Our target is a putative carboligase of the ATP-grasp superfamily. The site we'll look at spans an arginine-rich helix, several strands and the neighbouring loops.

Target sequence: MRARSQSNSSAVLIAAISGRALAAAARRAGYRALVADFFCDDDTRALAERTAMLPGDLHKGIDPDRIISTLTKLSNREEPLALICGSGFERLPGLIDTLAARFPLAGCAGDSIRRVKDPERFAADCAELGIPHPEIRRQRPDDPHNWLLKRDGGAGGTHIGRANGDAAAPGRYFQRFVEGSSVSALFVGDGSQAHVVGFSRQFASPTTAAPYRYGGAVRLRRLDRKDAVTIESWLSLLTRRCNLVGLCSADLIRNAQGYHLLEINPRPGATLDIFDADEASPMEAHLDAARGKPIRLPVFSDCMASMIAYTDRPLESFPQIDWPGWAADRQAAGTKLRAGDPVCTIFARGPNIRAARQTLNARARELKRQWAGGIRP

Starting binder, 65 residues: MKMSIAERVRNLPKEIRGVVEEFEETVEEHYRISGELDREALEVFIQQLKQDFEDAFEEFIEEIE

The binder met this site with two helices, largely through acidic side chains. All structures and outcomes here were computed, and none was measured.

## Mutant 1

Val9Ile+Gly18Ser+Gln51Gly was predicted to reduce affinity relative to the starting design, our current lead. Binder Ser18 gained hydrogen bonds to target Arg354 and Gln358, while position 9 stayed off the interface. On the second helix, removing the Gln51 side chain cost a hydrogen bond to target Ser181 and packing against Arg201. A new backbone bond to Arg201 may have been poor compensation.

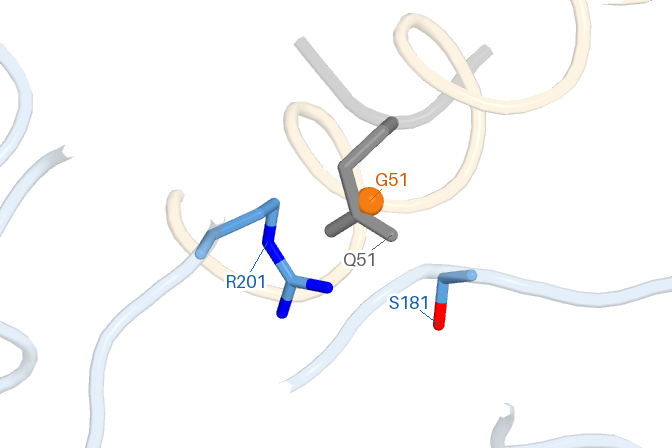
Gln51Gly, with the old residue in gray, the new in orange, and target Ser181 and Arg201 in blue. These views use one predicted model apiece and draw its polar contacts as dashes; the description keeps to bonds found in a majority of the models.

## Mutant 2

Gly18Glu+Glu22Asp+Asp55Glu disfavored predicted binding. Binder Glu18 bonded to target Gln358, and Glu55 added a salt bridge to Arg357. But target Arg354 lost its salt bridges with binder positions 22 and 52 and its packing with 55, which may have outweighed those gains.

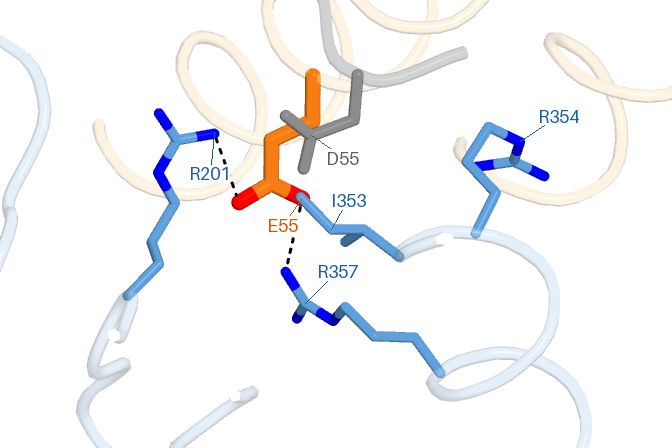
Asp55Glu with target Arg201, Ile353, Arg354 and Arg357.

## Mutant 3

In the modelled complex, Gly18Ser+Ser34Glu+Ala41Val+Glu54Gln bound more favorably and became the current lead. At the end of the binder's first helix, Glu34 kept serine's hydrogen bond to target Thr208, also reached its backbone, and lay against Thr207. Binder Val41 covered target Pro206 and Pro211, nonpolar rings that suit a greasy side chain, where alanine had only grazed Pro206. Binder Ser18 again bonded to target Arg354 and Gln358, and Gln54 made no lasting contact. We can't credit any one change.

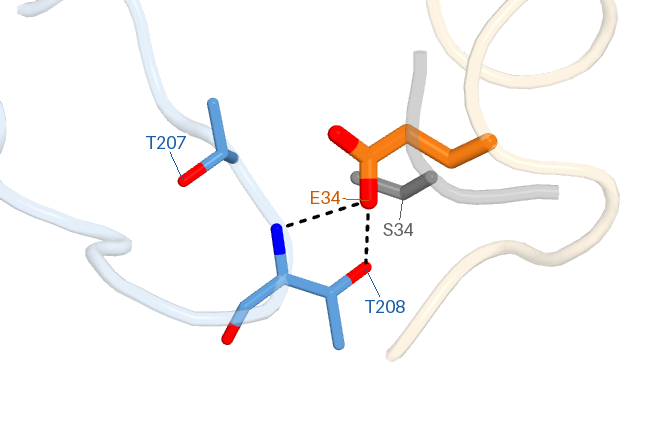
Ser34Glu beside target Thr207 and Thr208.

## Mutant 4

After Glu22Trp+Val41Asp+Glu62His, predicted binding deteriorated sharply, leaving no reliable structure to inspect. In the current lead, Glu22 paired with target Arg354, and Glu62 with target Arg221 and Arg222. Removing those charges, while putting a carboxylate against the target's prolines, plausibly did the damage.

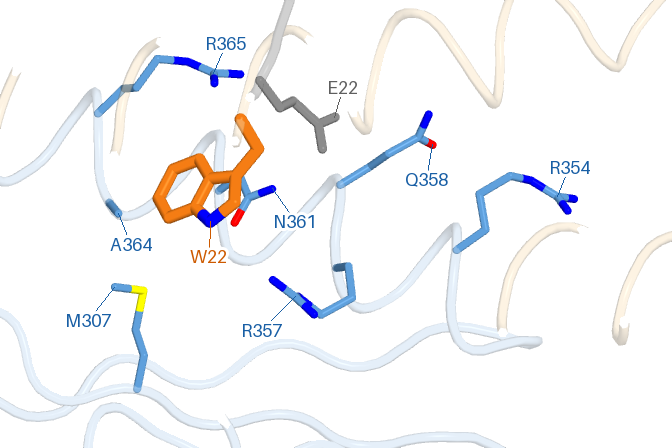
Glu22Trp with target residues including Arg354, Asn361 and Arg365.

## Mutant 5

The binder carrying Glu15Ile+Glu40His+Phe45Asp+Gln51Val was predicted to underperform the current lead. Its Ile15 gained packing on target Arg354, but His40 lost glutamate's hydrogen bonds to target Tyr212 and the Arg162 backbone. Binder Asp45 hardly reached target Pro206, where the phenyl ring had rested, and Val51 touched target Ser181 without glutamine's hydrogen bond. Polar and nonpolar losses may both have mattered.

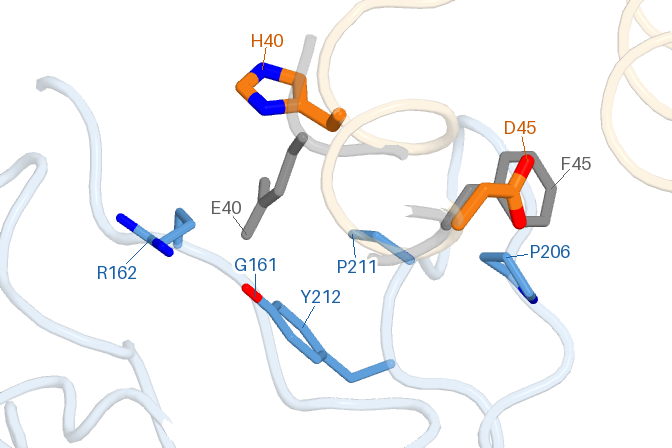
Glu40His+Phe45Asp with target Gly161, Arg162, Pro206, Pro211 and Tyr212.

## Mutant 6

Glu15Ile+Glu22Pro+Glu36Asp+Gln51Pro was predicted to reduce affinity greatly, and the binder couldn't be placed with confidence. Proline lacks the backbone hydrogen that a helix relies on, so one in each helix probably disturbed the fold. Nor could it replace binder Glu22's salt bridge to target Arg354 or Gln51's hydrogen bond to target Ser181.

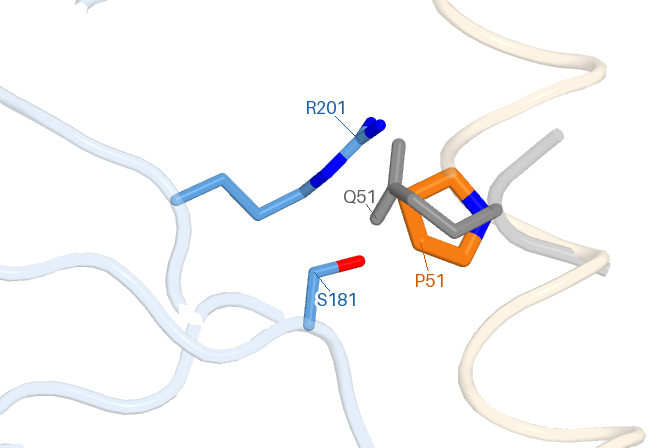
Gln51Pro beside target Ser181 and Arg201.

## Mutant 7

Glu15Gln+Val19Ile+Glu40Ser+Glu59Leu had a roughly neutral influence on predicted binding, so the current lead stayed. Binder Gln15 and Ile19 engaged target Arg354 more closely than their predecessors, and Leu59 kept the packing against target Asn352. Binder Ser40 still touched target Pro211 but let go of Arg162 and Tyr212. Perhaps gains and losses cancelled.

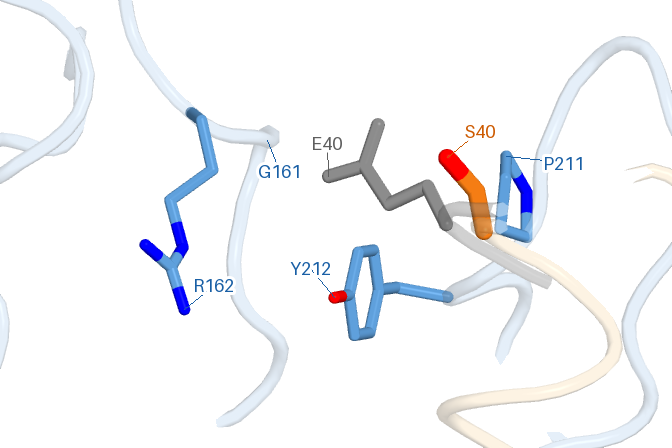
Glu40Ser with target Gly161, Arg162, Pro211 and Tyr212.

## Mutant 8

In the modelled complex, Ile33Gly+Glu36Asp+Ala56Glu bound less favorably than the current lead. Binder Glu56 formed a salt bridge with target Arg354, but binder Glu22 lost its own, suggesting competition for that arginine. Binder Gly33 gave up isoleucine's packing on target Asp312 and may have loosened the helix. Loop position 36 had little contact to lose.

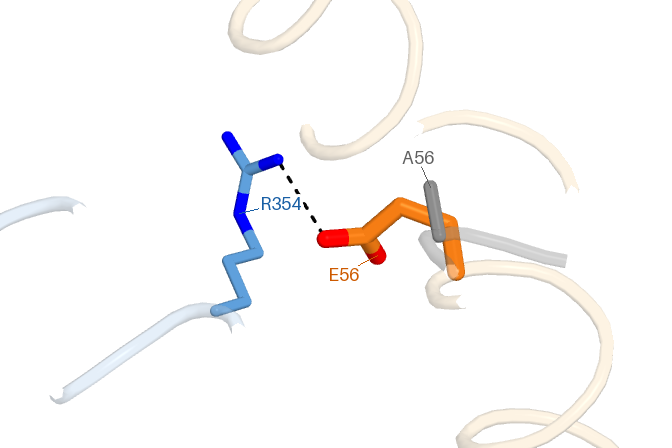
Ala56Glu beside target Arg354.

## Mutant 9

After Glu15Asn+Glu22Asp+Thr26Ala, predicted binding improved, and this became the current lead. All three sat on the binder's first helix. The shorter Asp22 kept the salt bridge to target Arg354 and added a hydrogen bond to Asn361. Binder Asn15 settled against that arginine, while position 26 made no steady contact before or after. Remember that Glu22Asp also appeared in the unsuccessful second mutant, so any benefit may depend on its companions.

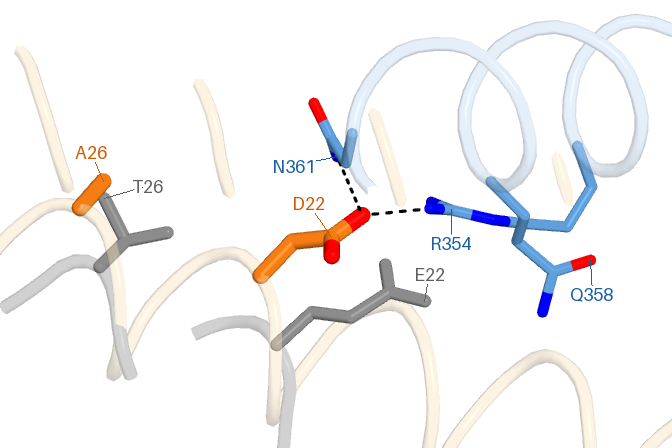
Glu22Asp+Thr26Ala with target Arg354, Gln358 and Asn361.

## Mutant 10

The binder carrying Ser18Asn+His30Leu+Glu40Asn+Glu63Tyr fell far below the current lead in predicted binding. With no trustworthy complex, we have only the old contacts. Each replaced residue had made a hydrogen bond, respectively to target Gln358, the Pro206 backbone, the Arg162 backbone and Asn352. Disturbing them together may have been too much.

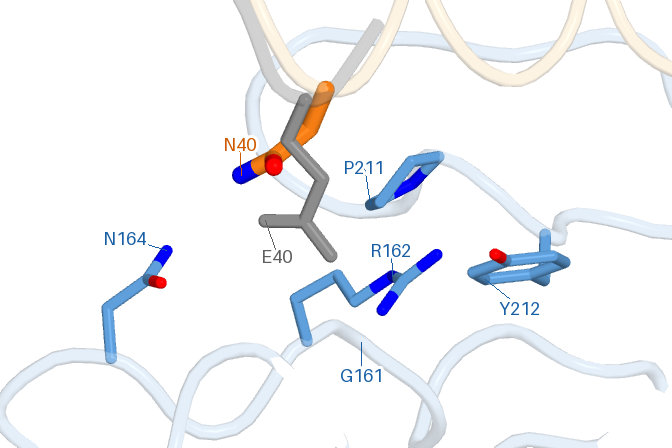
Glu40Asn with target residues including Gly161, Arg162 and Pro211.

## Mutant 11

Glu29Ser+Arg32Lys+Phe45Ile+Gln51Ser was predicted to roughly preserve affinity, and wasn't carried forward. Much of the chemistry survived: binder Lys32 still paired with target Asp312, and Ile45 still rested on target Pro206. Binder Ser51 bonded to target Ser181, replacing glutamine's bonds to the nearby backbone. Binder Ser29 shed both an attraction to target Lys368 and a repulsion from Asp312, possibly an even trade.

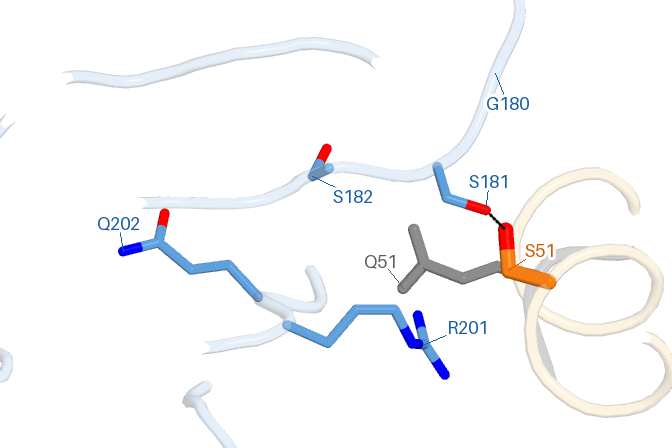
Gln51Ser with target Gly180, Ser181, Ser182, Arg201 and Gln202.

## Mutant 12

Ser18Leu+Val19Trp+Ile33Tyr+Val41Gln strongly disfavored predicted binding. The old residues had fitted against target Gln358, Arg354, Asp312 and Pro206, respectively, and every replacement was larger. Crowding is a reasonable guess, but the binder's placement was too uncertain to show it.

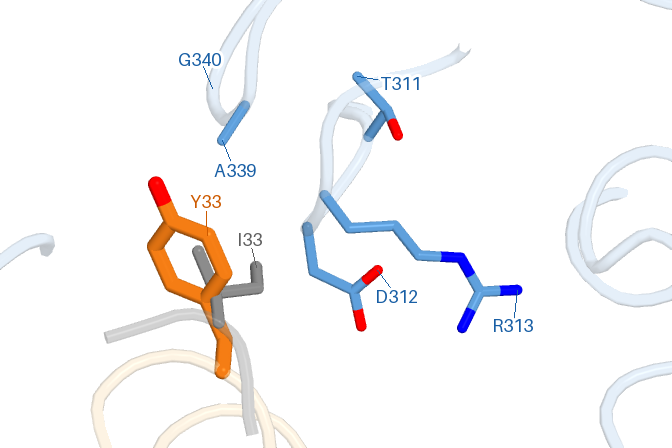
Ile33Tyr with target residues including Asp312, Arg313 and Gly340.

## Mutant 13

In the modelled complex, Met3Lys+Leu49Tyr+Glu58Asp bound less favorably than the current lead. On the binder's second helix, Asp58 lost glutamate's salt bridge to target Arg254, presumably for lack of reach. Positions 3 and 49 had no stable target contact in either form, although they could have affected the binder's fold.

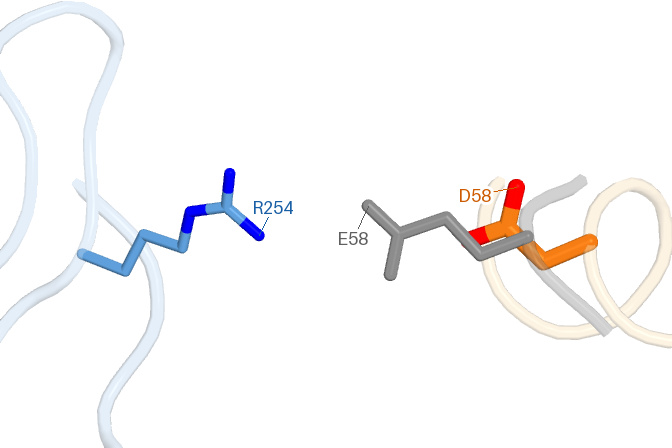
Glu58Asp with target Arg254.

## The design and its lessons

The best design by predicted binding was mutant 9, which carried Glu15Asn+Gly18Ser+Glu22Asp+Thr26Ala+Ser34Glu+Ala41Val+Glu54Gln relative to the start and had a confidently modelled interface.

Final binder: MKMSIAERVRNLPKNIRSVVEDFEEAVEEHYRIEGELDREVLEVFIQQLKQDFQDAFEEFIEEIE

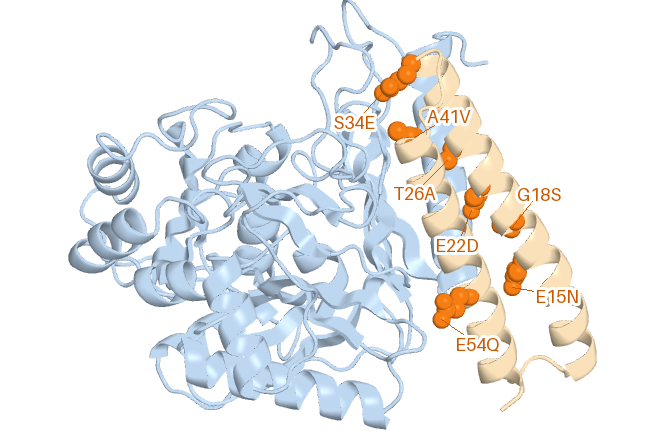
The final complex, with the target pale blue, the binder pale orange, and side chains that differ from the start as orange spheres.

So what did this target want? The predictions favored acidic side chains within reach of its arginines: binder Asp22 at target Arg354, Asp52 at Arg357, Asp55 at Arg201, Glu58 at Arg254 and Glu62 at Arg222. They favored nonpolar residues at binder positions 41, 44 and 45, over the target's Pro206 and Pro211 patch. They also favored hydrogen-bonding groups: a small serine at binder 18 for target Gln358, His30 and Glu34 for the target loop from Pro206 to Thr208, and glutamine or serine at 51 for the strand around target Ser181.

The predictions argued against prolines or new glycines in the helices, aspartate over the proline patch, several bulkier residues at once in close-fitting positions, and stripping target Arg354 of its acidic partners. Because the changes always came in groups, each of these preferences remains an inference.